Redesigning a minibinder against a four-helix bundle protein

The target is a four-helix bundle protein from the FCB group.

Target sequence: MTHKDLEVYKLSLDLVEEIYSLTKDFPSSENYGLTSQLRRAAVSLPSNIAEGSSRGSTKDFIRFLNIASGSLSEVETQLIIAERIGYVAFPDTLKNNINSIQKMLYRLKQALTKKIND

Starting binder sequence: MSQPNKDLIMIIQVLVDWLEEQGVGTEEIKAKFNELKAVARAENADPDEVFRVFKEAKKLLKDRMLEFDEANQ

In silico complex, binder last:
Amino acid sequence: MTHKDLEVYKLSLDLVEEIYSLTKDFPSSENYGLTSQLRRAAVSLPSNIAEGSSRGSTKDFIRFLNIASGSLSEVETQLIIAERIGYVAFPDTLKNNINSIQKMLYRLKQALTKKIND
Amino acid sequence: MSQPNKDLIMIIQVLVDWLEEQGVGTEEIKAKFNELKAVARAENADPDEVFRVFKEAKKLLKDRMLEFDEANQ
């Protein structure tokens, strides 16, 4: 794990904490629905970053970062759903964190792609 | 054990391993991590208890990582 990997990993931990905090107040009827789905998607983000960084191949790392990006998109979509059905307001701080992680994943993938071509 | 709990354990394990590779002391973190594994692996694991312990482990890890980041500025 490199210094750049560590920074995106730290932000991903903050996202996990926020999702768990927000979903604590969801109705118990969602325990195996939206609550479970949000928490699963949130922890999958740093989990895929960790998996990719341990694979020893730059191409594999990019593949896992793409999977991680998909998990982040799922979190964003499910938060929009949660807001529309009235469970939570989607906080601007969380929107900003998601955007920052998206940008960092994009930049990391670009740097790794350039490394392959070099 | 549920997949989210497996993922929480793996997330902490990766950070503990990284800190050890840097030569950073992890004794307090490892004690908290053992607590996390115990509550997450319980047959009727309480999600609130698992998250509480995860948060405590995360705080200890972030404090050590911040020290590393400042040293490498």

Nothing here was measured; every structure and outcome is a computed prediction.

The first mutant, M10N, trades a methionine in the binder's first helix for a smaller, polar asparagine. The starting design has no reliable placement on the target, so what its residues touch is unknown. The M10N variant's predicted engagement with the target remains about steady. Its placement is just as uncertain, and the starting sequence stays as the working design, the one on which each new swap is made.

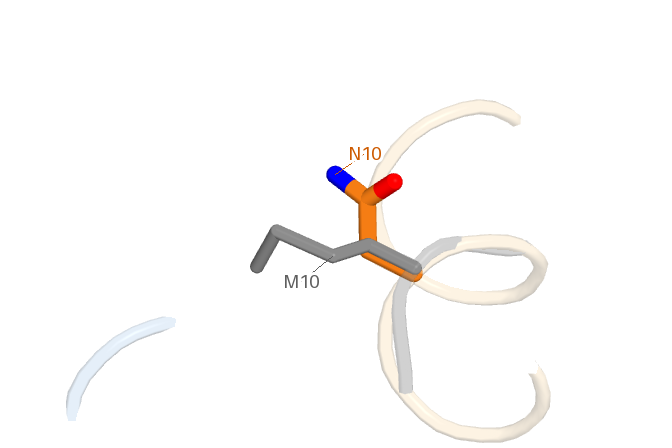
M10N, with the old binder overlaid on the new pose, the old side chain gray and the new one orange; target residues, blue in these close-ups, are too distant to appear. The close-ups each come from a single predicted structure, whose polar contacts are dashed; the text follows the consensus of the predictions, so the two can differ.

W18V replaces a large aromatic side chain in the first helix with a small branched one. Where this swap is made, predicted affinity slips. Valine offers less surface and suits a helix less well, but without a dependable pose either explanation is a guess.

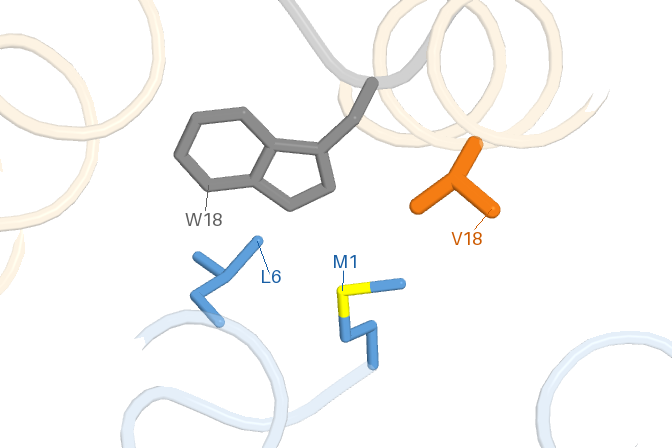
W18V beside target M1 and L6.

F51L, in the binder's third helix, exchanges an aromatic ring for a smaller side chain that is still hydrophobic. After F51L, the binder is expected to hold the target more loosely than the working design does. There are no trustworthy contacts to say why.

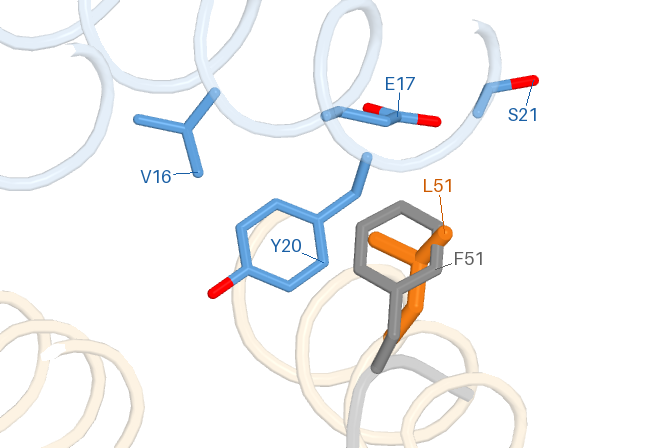
F51L with target V16, E17, Y20 and S21.

Q3M puts a nonpolar methionine in place of a glutamine near the start of the first helix. This variant's modelled engagement fades. The binder's position remains unresolved, and so does the cause.

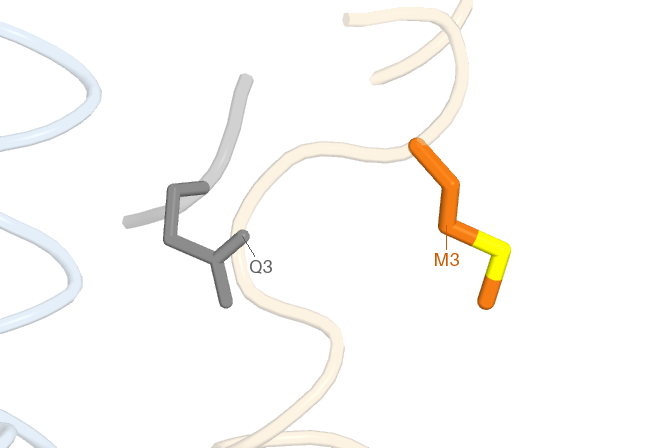
Q3M, with the old binder overlaid on the new pose and no target residue in range.

F51E gives the third helix a negative charge in place of the phenylalanine ring. With glutamate here, computed affinity drops. No clear pose emerges, though the leucine and glutamate results together suggest that the ring supplies something neither can.

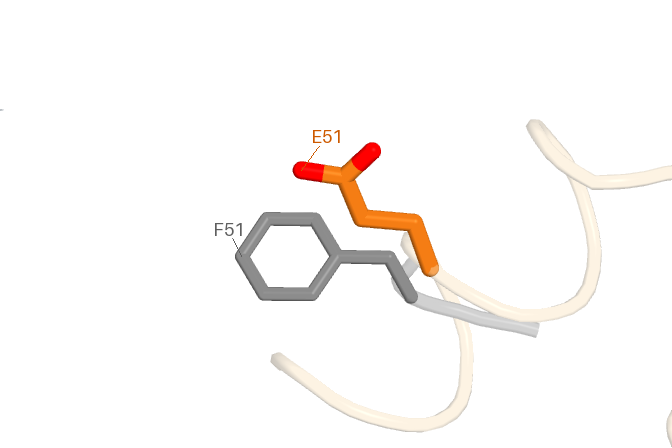
F51E, with the old binder overlaid on the new pose and no target residue nearby.

L8I keeps the size and greasiness of a first-helix side chain but moves its branch closer to the backbone. After the swap, the predicted hold is looser than the working design's. Shape may matter here, although the complex is too uncertain to show how.

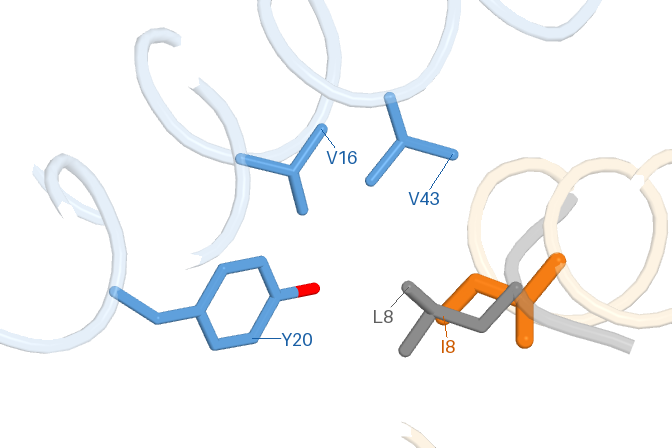
L8I with target V16, Y20 and V43.

D69I replaces an acidic residue near the end of the third helix with a hydrophobic one. The variant's engagement is predicted to weaken. With no settled pose, the loss cannot be traced to a contact.

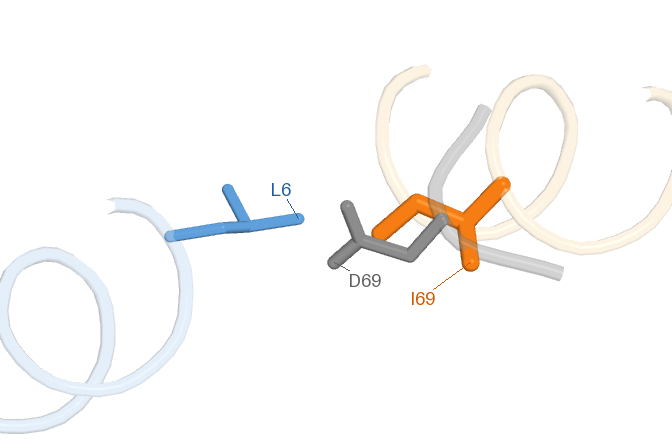
D69I near target L6, with the old binder overlaid on the new pose.

K58T swaps a long, positively charged lysine in the third helix for a short, neutral threonine. Where it is made, modelled affinity declines. Lost charge or reach could be responsible, but the placement is again unreliable.

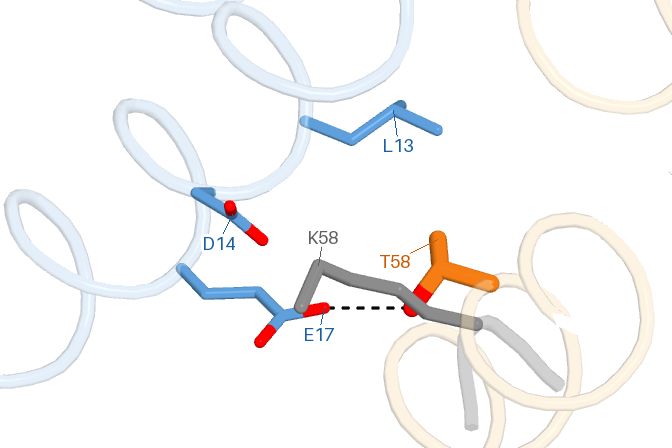
K58T with target L13, D14 and E17.

L66D, still made on the starting sequence, turns a third-helix leucine with no known partners into aspartate. After L66D, the binder is predicted to hold on more tightly than the working design does. It now takes a definite pose, in which D66 forms a salt bridge with target K10. Pairing opposite charges plausibly helps locate this end of the helix. L66D is carried forward.

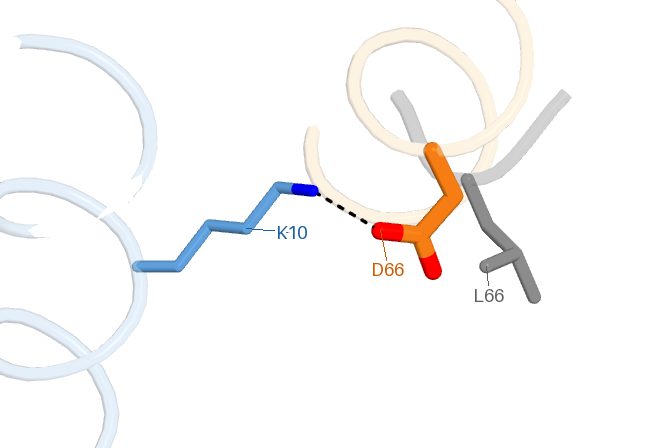
L66D beside target K10.

M65S shortens the neighbouring binder residue, a methionine that rests against target L6 and K10. This variant's predicted engagement intensifies greatly. S65 hydrogen-bonds to target K10, and contacts shift along the first helix. Binder L8 meets target Y20, while binder I11 lies against target L13 and makes a backbone hydrogen bond to target Y9. Binder P4 leaves target R40, and binder D7 leaves target S47. The small serine may let the whole binder settle into a better fit, so the gain need not come from its hydrogen bond alone. M65S joins the working design.

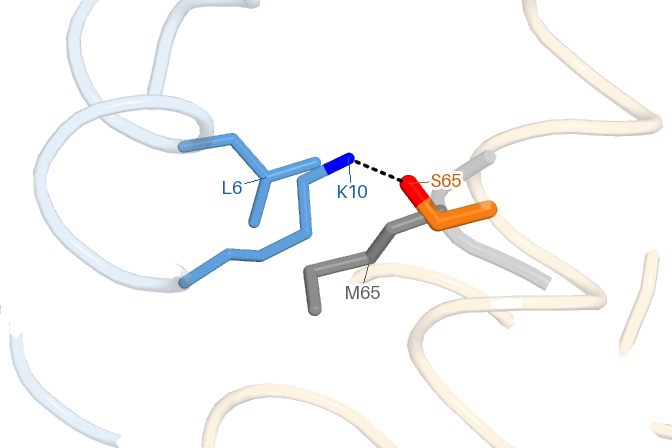
M65S with target L6 and K10.

F51Q puts a polar amide in place of the binder ring that now lies against target E17, Y20 and S21. With this swap, computed affinity falls steeply. The binder no longer has a convincing pose. As with leucine and glutamate, the likely problem is the loss of a broad, flat, nonpolar surface against the target helix.

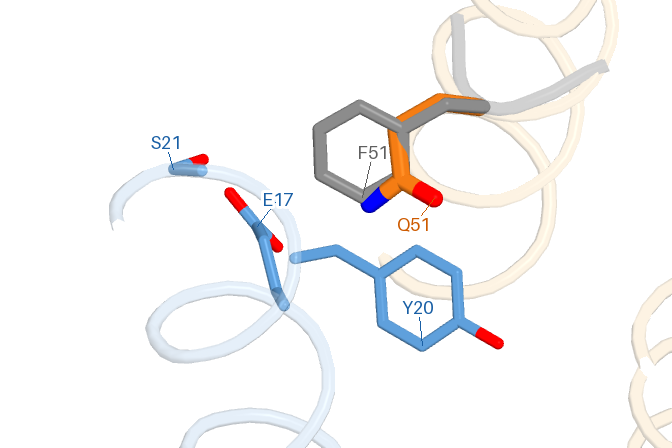
F51Q overlaid on the earlier design's pose, with target E17, Y20 and S21.

P4D changes a proline at the start of the first helix that only grazes target Y20. After P4D, the expected hold is tighter than the working design's. D4 sits against target Y20 and forms a salt bridge with target R39. An acid probably suits this arginine-bearing patch, and aspartate is generally comfortable in a helix's first turn. The swap is kept alongside L66D and M65S.

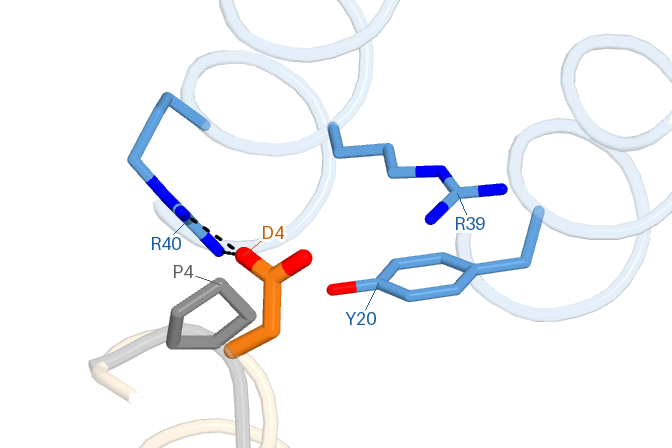
P4D with target Y20, R39 and R40.

L15F enlarges a first-helix leucine that makes only light contact with target L6, K10 and L13. The variant's modelled engagement fades sharply. F15 does press against target L6 and K10, and binder D7 regains target S47. However, binder L8, I11 and F51 lose their contacts with target Y20, V16 and S21, respectively. The ring seems to act as a wedge, which suggests that a light contact need not mean room to spare.

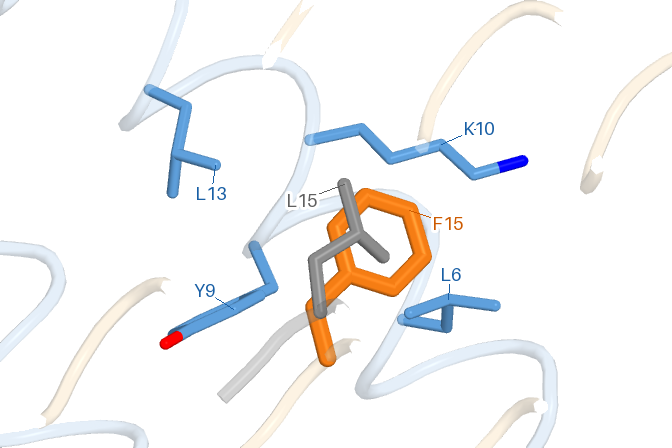
L15F with target L6, Y9, K10 and L13.

K58M removes the charge from a binder lysine that lies along target L13 and E17 and forms salt bridges with target D14 and E17. Where K58M is made, predicted affinity plunges. The pose becomes uncertain too. Methionine keeps much of lysine's length, so the missing positive charge is the likely cause, in keeping with the threonine result.

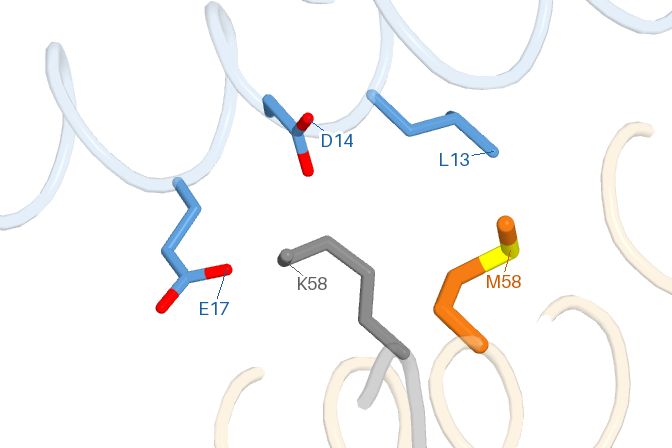
K58M with target L13, D14 and E17.

K58R keeps the positive charge between target D14 and E17 but carries it on a larger, flatter group. After this swap, the binder is predicted to hold far more loosely than the working design does. R58 retains both salt bridges, touches target L13 and D14, and hydrogen-bonds to the backbone of target K10, while binder V14 reaches target M1. Yet the same three contacts lost with L15F disappear. The site appears to need lysine's slim shape as well as its charge.

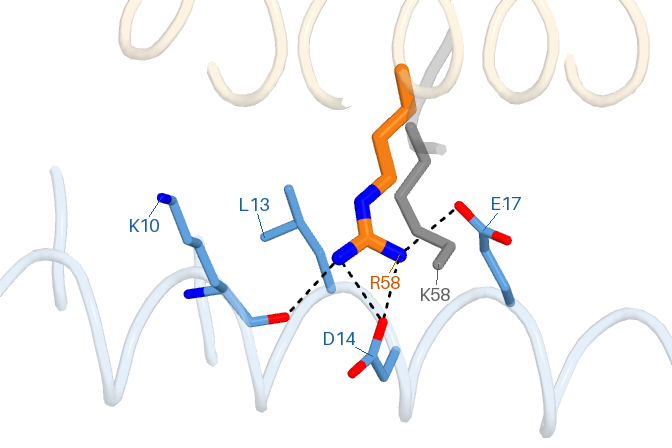
K58R with target K10, L13, D14 and E17.

K55Y places an aromatic ring on the third helix, where a lysine leans on target E17. This variant's computed engagement weakens greatly. Y55 still touches target E17, and binder D69 gains a hydrogen bond to target H3, so the contacts do not explain the result. Removing a positive charge beside an acidic patch may contribute.

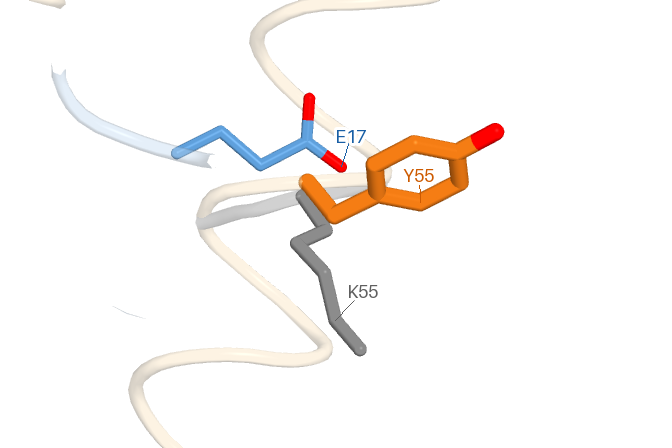
K55Y beside target E17.

G25L adds a side chain to a binder loop glycine that has no consistent contact with the target. With leucine here, predicted affinity climbs. L25 has no steady partner on the target either. Elsewhere, binder D69 gains a hydrogen bond to target H3, and binder K58 loses its packing against target E17 while keeping the salt bridge. That hydrogen bond also appeared with K55Y, so it is a weak explanation; an indirect effect on the loop's shape is possible. G25L enters the working design.

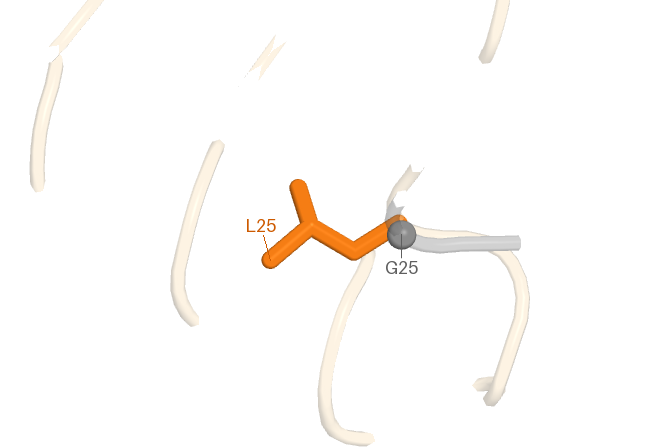
G25L, with no target residue close enough to draw.

F51Y adds a hydroxyl to the binder ring that rests on target E17, Y20 and S21. After F51Y, the modelled hold is much looser than the working design's. Y51 still touches target E17 and Y20 and hydrogen-bonds to the backbone of that glutamate, but loses target S21. Binder K58 regains its packing on target E17 as binder F54 loses its own, and binder D4 gives up both its hydrogen bond and its packing with target Y20. Accommodating the hydroxyl probably disturbs a fit that suits phenylalanine better than any replacement tried.

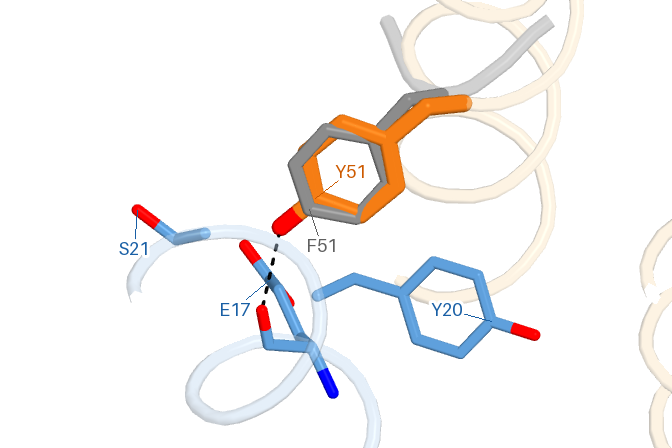
F51Y with target E17, Y20 and S21.

The best design overall combines P4D, G25L, M65S and L66D. It has a confidently modelled interface and is predicted to bind far better than the starting design.

Final binder sequence: MSQDNKDLIMIIQVLVDWLEEQGVLTEEIKAKFNELKAVARAENADPDEVFRVFKEAKKLLKDRSDEFDEANQ

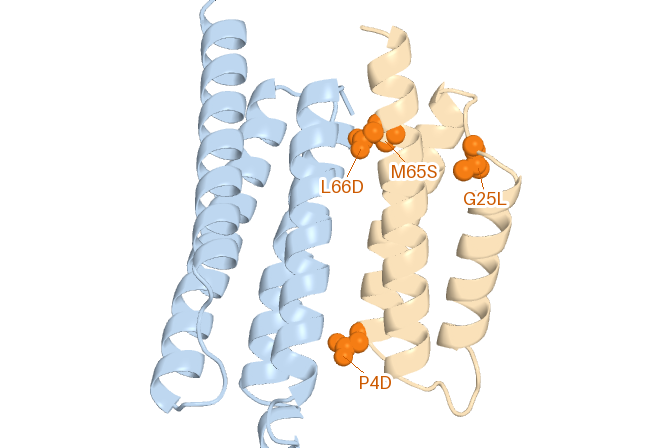
The whole final complex, with the target pale blue, the binder pale orange and the side chains that differ from the start as orange spheres.

Against this target, the predictions favor a hydrophobic middle with well-placed charges around it. On the binder's first helix, L8, I11, V14, L15 and W18 cover a surface made of target L6, Y9, L13, V16, Y20, P46 and A50. On its third helix, position 51 is best left as phenylalanine, against target E17, Y20 and S21.

They also favor acids at both ends of the interface, with binder D4 and D7 facing the target's R39 and R40 patch, and binder D66 and D69 pairing with target K10 despite the nearby target E7. A small polar serine at binder position 65 bonds to that same lysine. Between the ends, binder lysines 55, 58 and 62 line the acidic patch of target D14 and E17. Leucine is preferred to glycine at binder loop position 25, for reasons the contacts leave open.

The predictions argue against removing the charge at binder positions 55, 58 or 69, against valine at 18 or isoleucine at 8, and against extra bulk at 15, 51 or 58. At those last three sites, a larger side chain gains a local contact while the binder loses others across the interface, so a swap is best judged by the fit of the whole binder.